Q: What is the target, and where does the binder sit on it?

A: It is a bacterial dinitrogenase iron-molybdenum cofactor biosynthesis domain-containing protein. The binder, a nanobody, lies against a largely nonpolar loop near the target's C-terminus and the adjoining helices and strands. All structures and outcomes here are computed predictions, not measurements.

Q: The target sequence is: MKIAITAHGEDRQATVDSRFGRADYFVLYDEEKDAWTALPNTQNLEAAHGAGIQAGQTLAKTGARVLITGHVGPKAFKVLQAEQIAMYSLGEMNGTAAEALAAFQSGKLTAIAVPNALDMKK

The starting nanobody is: EVQLVESGGGLVQPGGSLTLSCAASGSTSSISQMAWYRQAPGKKRELVAGINGDGATFYMDSVKGRFTISRDNAKNSVYLQMNSLRAEDTAVYYCAAPRVRPPPPFYWGQGTLVTVSS

Backbone model:
Amino acid sequence: MKIAITAHGEDRQATVDSRFGRADYFVLYDEEKDAWTALPNTQNLEAAHGAGIQAGQTLAKTGARVLITGHVGPKAFKVLQAEQIAMYSLGEMNGTAAEALAAFQSGKLTAIAVPNALDMKK
Amino acid sequence: EVQLVESGGGLVQPGGSLTLSCAASGSTSSISQMAWYRQAPGKKRELVAGINGDGATFYMDSVKGRFTISRDNAKNSVYLQMNSLRAEDTAVYYCAAPRVRPPPPFYWGQGTLVTVSS
Repeated sequence: MKIAITAHGEDRQATVDSRFGRADYFVLYDEEKDAWTALPNTQNLEAAHGAGIQAGQTLAKTGARVLITGHVGPKAFKVLQAEQIAMYSLGEMNGTAAEALAAFQSGKLTAIAVPNALDMKK
Repeated sequence: EVQLVESGGGLVQPGGSLTLSCAASGSTSSISQMAWYRQAPGKKRELVAGINGDGATFYMDSVKGRFTISRDNAKNSVYLQMNSLRAEDTAVYYCAAPRVRPPPPFYWGQGTLVTVSS
């Protein structure tokens, strides 16, 4: 199973990034290979709109089944669900990608059931 | 573990109203979000409305202005007020809450059927 983590850099020591669509990198952990890789998201950072949709499509191509991130907007949420990618929240964590992975593996991260970059309108 | 129990479904005419309720029990202290999903015959389950721990709400476009989600944290309950119901709102409605453990990512209720027909 591949686990993706949004991060400010390209290795397991990089600080996690709470943004999904505009994160600098996806840091990927492959459980079967016990191996870390990285995928830049930089080409999506300049988009005025649709950054989350493009990031979701980019992530789906990696075969990731789990995403660890802070905030997911409504459009990105729909793409990630359609690709059957389970989403887990960093919460208030500001550590490394390796620390985020450990928190996920020990059952300390909560799934994201609702887009959490929401409009506050009632 | 968490158990979710929906109620309030039924048969209603177009333009009518229903209120759905979902009561959560068990280990509820970690529940931050609650949501309503629905599944119409032959369709995939889809998010209808959600409420975050801070009270911020989300609605799918087709229900905005007609549906209102609310929660009572003291009762660990979430409600869906459905007004101006249409035939396309006919579905089984499911309550959902997030899990802290890998798959399945959500707890689900058993569902409550809403039928809108003249």

Numbering runs sequentially along each chain, not by an antibody scheme, and each variant is compared with the parent, the best design so far. What does leucine in place of the binder's Gly50 do?

A: Gly50, in CDR2, only grazes the target's Val114. The edit is predicted to be deleterious. The variant has no reliable binding pose, perhaps because there is little room for a side chain so near the target loop.

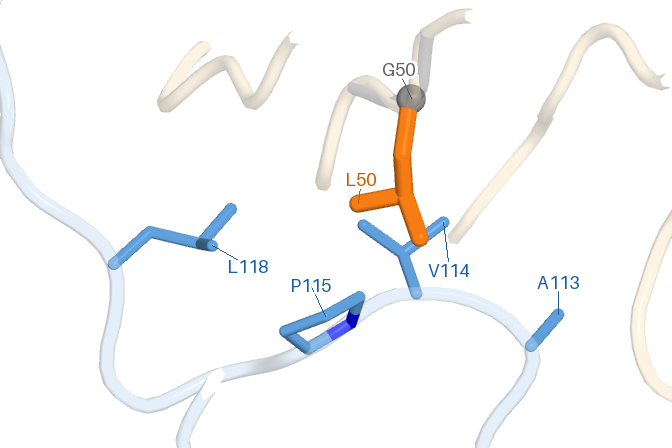
Leucine (orange) in place of Gly50 (gray), with target residues Ala113, Val114, Pro115 and Leu118 in blue. Here and below, any dashes link polar atoms that lie close in one sampled model; the discussion ignores those that don't recur across predictions.

Q: What about methionine in place of Gln33?

A: This CDR1 glutamine rests against the target's Ala113 and Val114 and hydrogen-bonds to their backbone. Methionine is expected to hurt. No dependable pose emerges; plausibly it takes up similar space without an amide to satisfy the target's backbone.

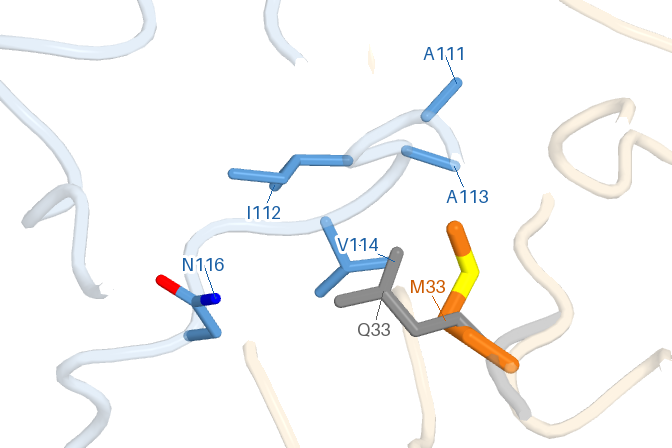
Methionine in place of Gln33, beside target residues Ala113 and Val114.

Q: And glutamine in place of Gly50?

A: Trading glycine's light touch on the target's Val114 for a long polar side chain is predicted to be deleterious. The binder's placement becomes uncertain. Since leucine also fares worse, size seems to matter more than polarity.

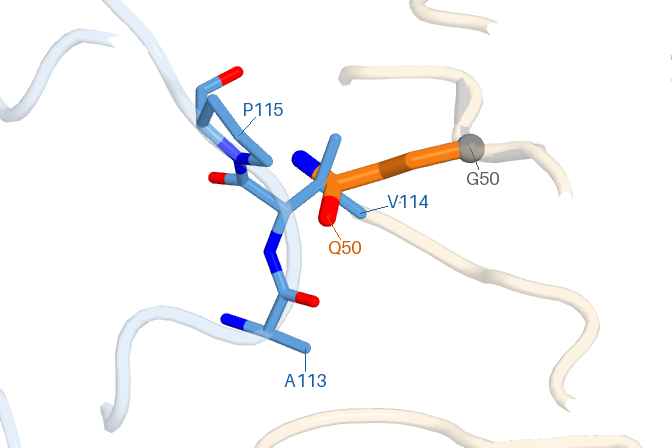
Glutamine in place of Gly50, with the target's Ala113, Val114 and Pro115.

Q: In CDR3, how does phenylalanine in place of Pro98 fare?

A: Pro98 lies against the target's Thr110, Ala111 and Ala113. The edit is expected to hurt, and the complex cannot be modelled with confidence. A compact ring that also restrains the binder's backbone probably fits here better than a projecting aromatic group.

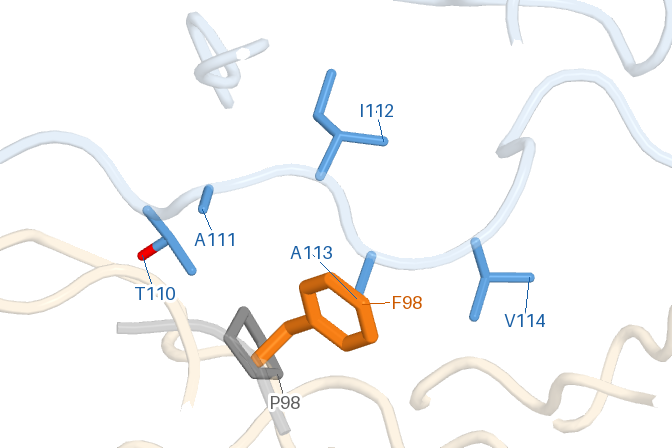
Phenylalanine in place of Pro98, along target residues Thr110 to Val114.

Q: What happens with leucine in place of Pro103?

A: Pro103, also in CDR3, just brushes the target's Tyr88. Leucine is predicted to be beneficial, and this variant becomes the parent. The new side chain meets the target's Val66, while the binder's Val100 moves from target Thr110 to Lys108. Leucine likely reaches a nonpolar patch on the strand that proline cannot.

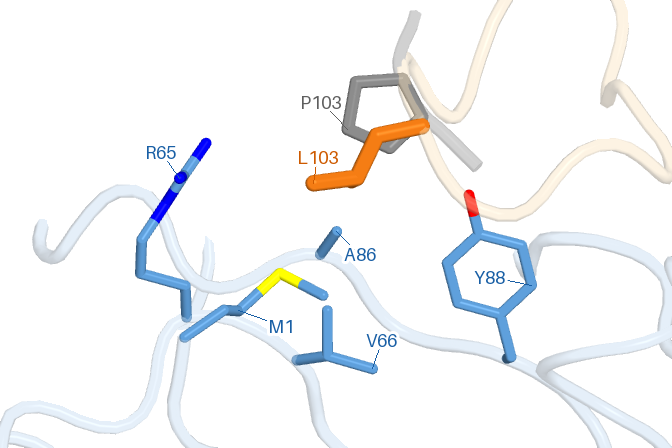
Leucine in place of Pro103, with target residues Met1, Arg65, Val66 and Tyr88.

Q: And leucine in place of Pro105, nearby?

A: That proline sits against the target's Ala86. The edit is predicted to be strongly deleterious, leaving no trustworthy pose. Pro105 may hold CDR3 in shape as well as make a contact, so neighbouring prolines need not tolerate the same edit.

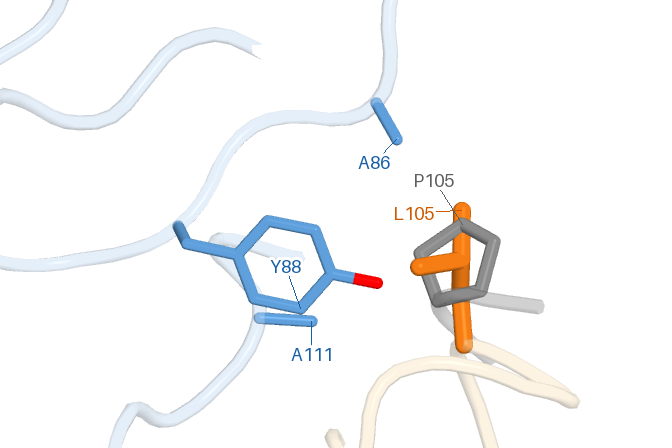
Leucine in place of Pro105, near the target's Ala86, Tyr88 and Ala111.

Q: What of tryptophan in place of Gln33?

A: Glutamine still hydrogen-bonds to the target backbone at Ala113 and Val114. Tryptophan is expected to hurt badly. No convincing arrangement is found, and the likeliest reading is that the bulky indole crowds the target loop.

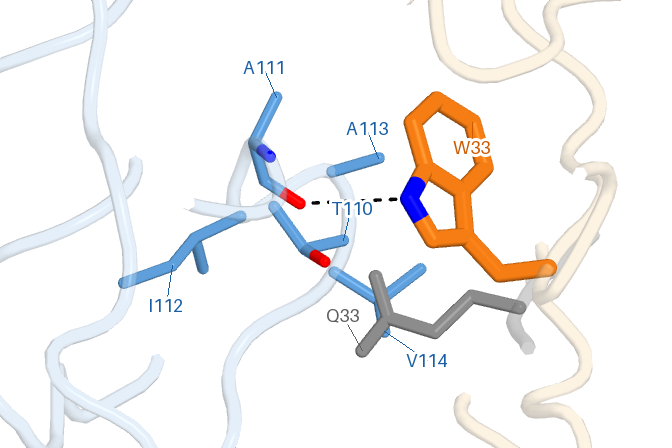
Tryptophan in place of Gln33, with target residues Thr110 to Val114.

Q: How about threonine in place of Pro98?

A: This removes the ring that lies along the target loop around Ala111 and Ala113. It is predicted to be strongly deleterious, and the pose is uncertain. With both a small and a large replacement disfavored, proline's particular shape and rigidity may be what counts.

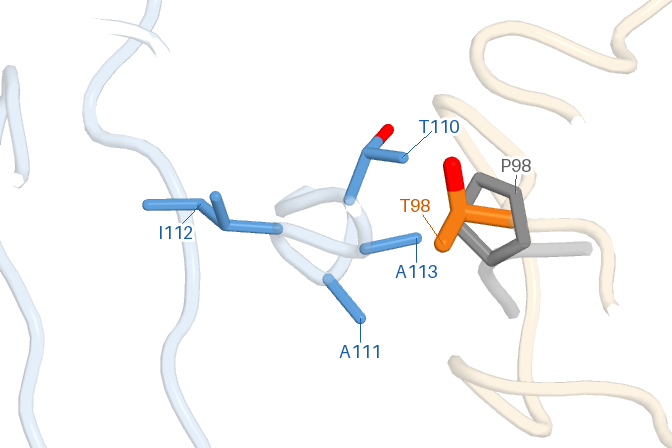
Threonine in place of Pro98, beside target residues Thr110 to Ala113.

Q: What does alanine in place of Val100 do?

A: In the parent, this CDR3 valine leans on the target's Lys108. Alanine is expected to help, and it is carried forward. It makes only glancing contact with target residues Gly107 to Thr110, so the contacts do not explain the gain. A smaller side chain might let CDR3 settle more easily.

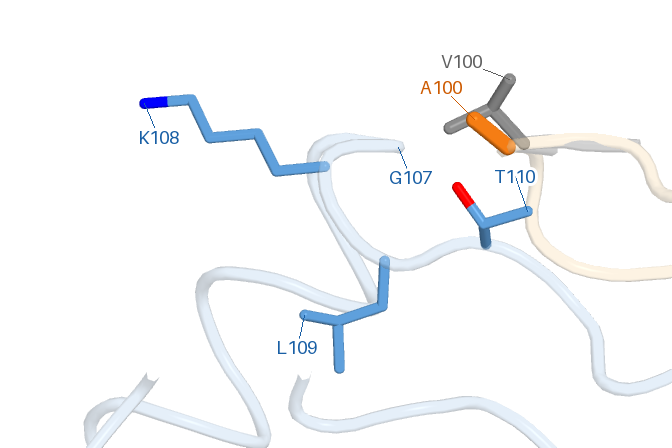
Alanine in place of Val100, with target residues Gly107 to Thr110.

Q: And lysine in place of Gln33?

A: Here glutamine touches the target's Val114 and hydrogen-bonds to the backbone there and at Ala113. Lysine is predicted to be highly deleterious. It yields no credible pose, possibly because a long, charged side chain is costly to bury against an uncharged stretch of loop.

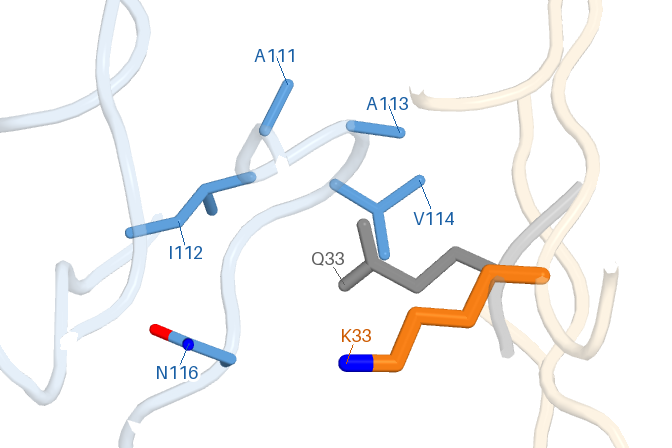
Lysine in place of Gln33, near the target's Ala113, Val114 and Asn116.

Q: What about threonine in place of Asp54?

A: Asp54, in CDR2, has no lasting contact with the target. The edit is expected to hurt. Threonine makes no steady contact either, but the binder's Gln33 gains a hydrogen bond to the backbone of target Ala111 and stops resting on Val114, while the binder's Pro105 leaves target Tyr88. The effect looks indirect, and its cause is unclear.

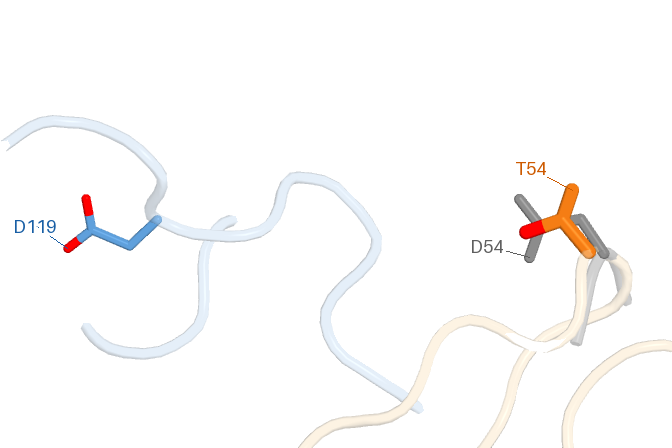
Threonine in place of Asp54, with the target's Asp119.

Q: How does tyrosine in place of Phe58 fare?

A: This CDR2 ring lies against the target's Pro74 and Pro115. Tyrosine is predicted to be beneficial and joins the parent. It keeps both proline contacts, and the binder's Asn52 gains a hydrogen bond to the backbone of target Pro115. Aromatic faces pair well with proline rings, and the added hydroxyl may subtly adjust how CDR2 sits.

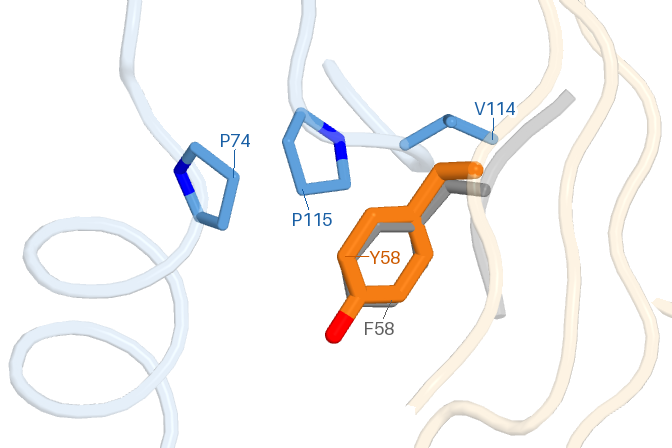
Tyrosine in place of Phe58, with target residues Pro74, Val114 and Pro115.

Q: And valine in place of Leu103?

A: Leucine now contacts the target's Met1 and Val66. Valine is expected to hurt, so leucine stays. The shorter side chain loses both contacts and merely skims target Tyr88, as proline does, which suggests that this position needs reach as well as nonpolar character.

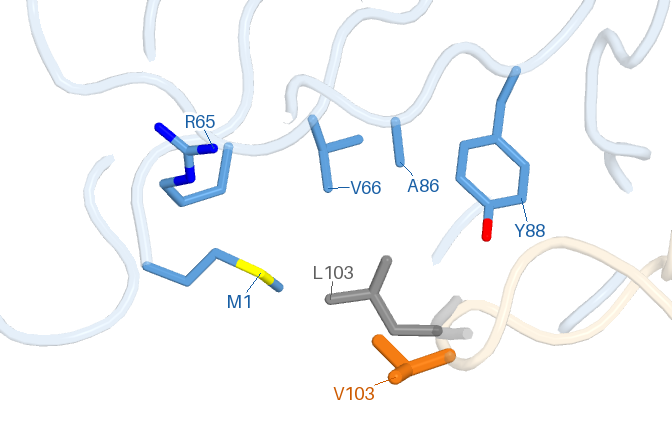
Valine in place of Leu103, near the target's Met1, Val66 and Tyr88.

Q: What happens with aspartate in place of Gln33?

A: The parent's glutamine both touches and hydrogen-bonds to the target's Ala113 and Val114. Aspartate is predicted to be deleterious. It holds no steady contact, and the binder's Asn52 loses its bond to target Pro115, although the binder's Lys44 gains one to the backbone of target Ala82. A carboxylate is probably a poor neighbour for the loop's backbone carbonyls.

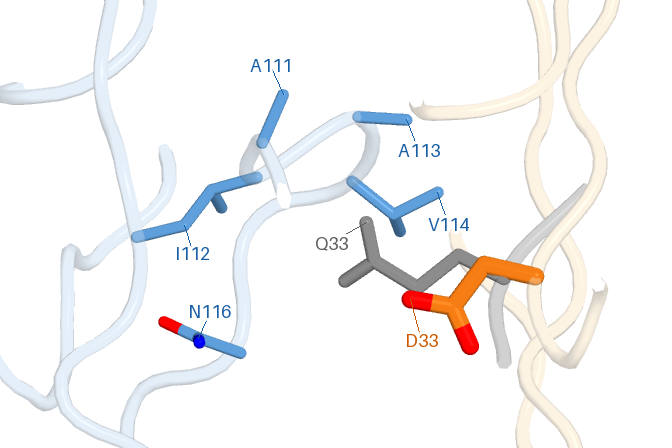
Aspartate in place of Gln33, alongside target residues Ala111 to Val114.

Q: What about asparagine in place of Gln33?

A: This puts the amide that bonds to the target's Ala113 and Val114 on a shorter stalk. It is expected to hurt severely, and no reliable pose results. An amide alone is evidently not enough; this one may occupy space without reaching its partners.

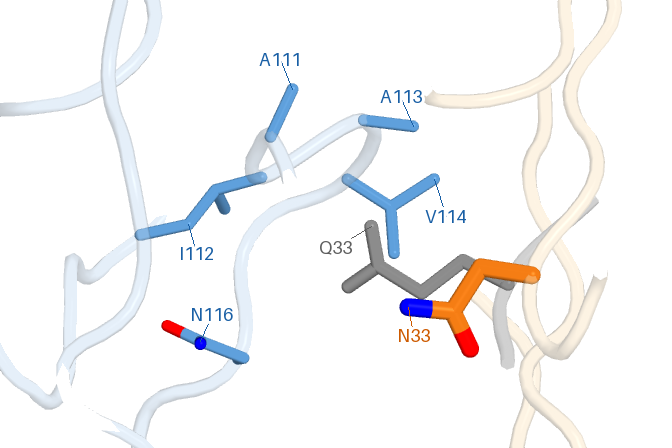
Asparagine in place of Gln33, with the target's Ala113, Val114 and Asn116.

Q: And tryptophan in place of Tyr58?

A: Tyrosine rests on the target's Pro74 and Pro115. The edit is predicted to be strongly deleterious. Tryptophan still touches both prolines, but the hydrogen bond from the binder's Asn52 to target Pro115 disappears. The larger ring may displace CDR2, though the contacts only partly account for so large a drop.

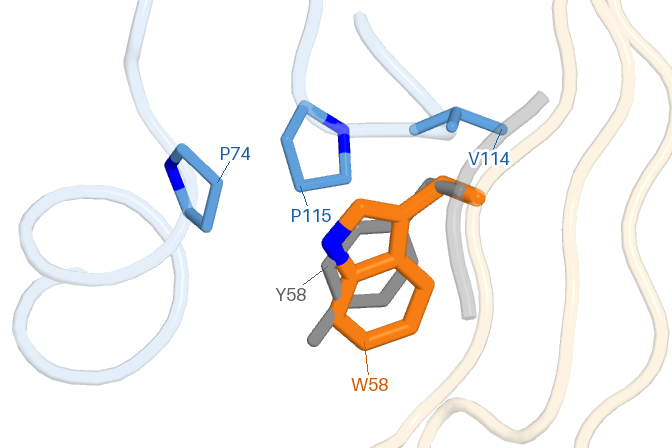
Tryptophan in place of Tyr58, beside target residues Pro74, Val114 and Pro115.

Q: What does isoleucine in place of Gly50 do?

A: Glycine makes only faint contact with the target's Val114. Isoleucine is expected to hurt a great deal, with the binder's position left unresolved. Together with leucine and glutamine, it points to a space too tight for a sizeable side chain.

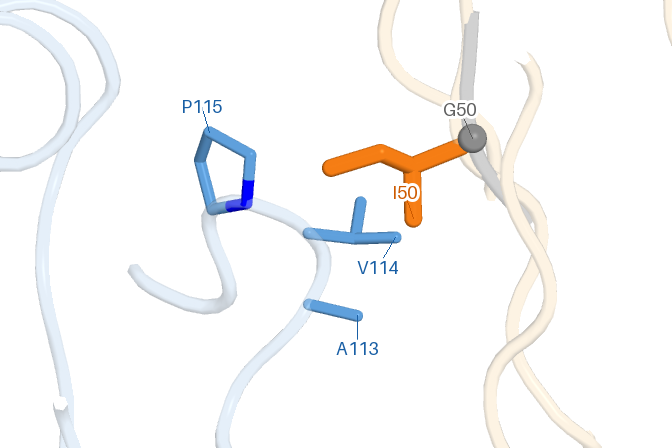
Isoleucine in place of Gly50, with target residues Ala113 to Pro115.

Q: How about glycine in place of Gln33?

A: This removes the side chain that touches the target's Ala113 and Val114 and bonds to their backbone. The edit is predicted to be beneficial, and the variant becomes the parent. The pose shifts, with Gly33 scarcely meeting target Ala113. The binder's Asn52 trades its bond to target Pro115 for bonds to the backbone of Ala113 and Val114, and the binder's Leu47 gains contact with Val114. Meanwhile the binder's Tyr37 loses its bond to target Ala113, and its Pro98 leaves target Thr110. Clearing this position seems to permit a different fit, in which Asn52 takes over glutamine's partners.

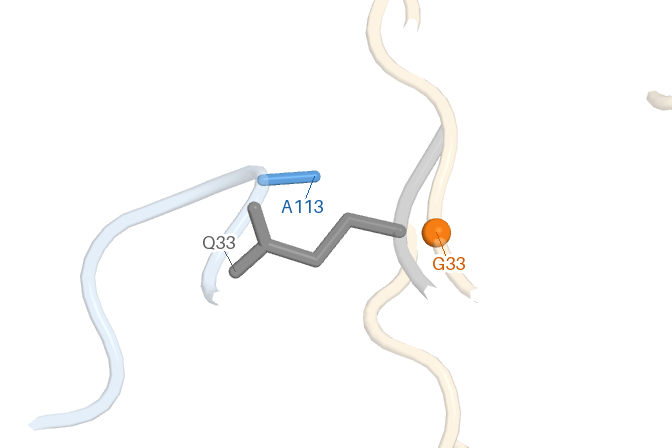
Glycine in place of Gln33, with the target's Ala113.

Q: And serine in place of Ala56?

A: Ala56, in CDR2, lightly brushes the target's Val114. Serine is predicted to be about neutral, so the parent keeps alanine. The new side chain only grazes target Asn116, suggesting a peripheral position where either small residue fits.

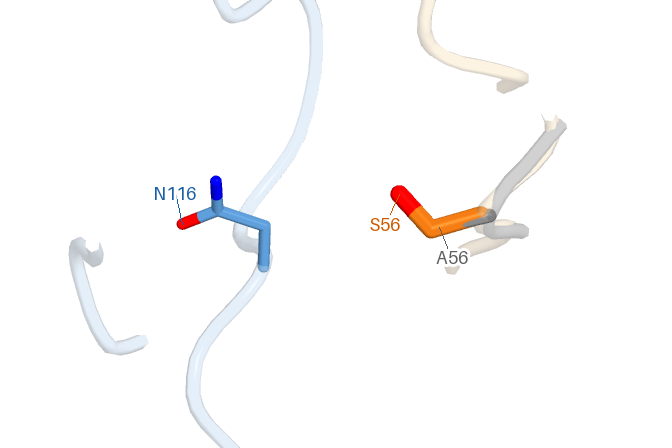
Serine in place of Ala56, with the target's Asn116.

Q: Which design ranks highest overall?

A: The one carrying Gly33, Tyr58, Ala100 and Leu103. Together these edits are predicted to be strongly beneficial relative to the start, and the interface is modelled with confidence.

Its sequence is: EVQLVESGGGLVQPGGSLTLSCAASGSTSSISGMAWYRQAPGKKRELVAGINGDGATYYMDSVKGRFTISRDNAKNSVYLQMNSLRAEDTAVYYCAAPRARPLPPFYWGQGTLVTVSS

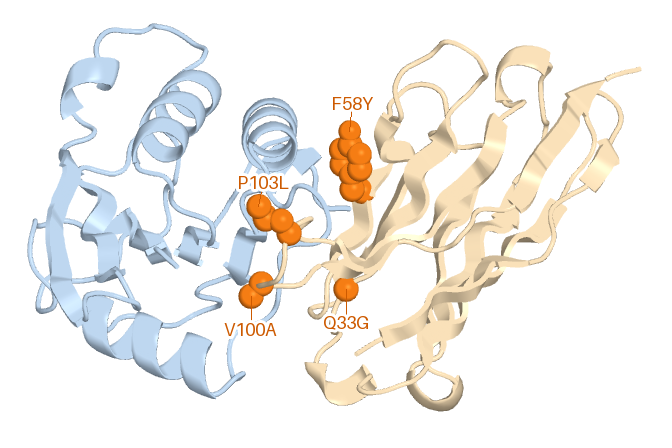
The whole final complex, with the target pale blue, the binder pale orange and side chains that differ from the start as orange spheres.

Q: So what does this target want from a binder?

A: The predictions favor hydrogen bonds to the backbone of its loop, surrounded by close nonpolar contact. In the best design, the binder's Ser32 bonds to target Ala111, and its Asn52 to target Ala113 and Val114. The binder's Tyr58 covers target Pro74, Val114 and Pro115. From the framework, Leu47 meets target Phe77, Val114 and Pro115, and Tyr37 hydrogen-bonds to target Gln81.

CDR3 supplies the rest. Pro98 lies on target Ala111 and Ala113, Pro105 on target Gln84 and Ala86, and Phe106 on target Gln81. Ala100 now touches target Tyr88 and Phe104, bonding to that tyrosine through its own backbone. Leu103 rests on target Arg65, and Arg101 forms a salt bridge with target Glu31.

Where variants compare side chains, the predictions favor glycine at binder positions 33 and 50, tyrosine at 58, proline at 98 and 105, a small residue at 100 and leucine's reach at 103. They also prefer aspartate to threonine at 54. They disfavor bulk at 50, tryptophan at 58, the loss of either remaining CDR3 proline examined, and every replacement for Gln33 considered here except glycine.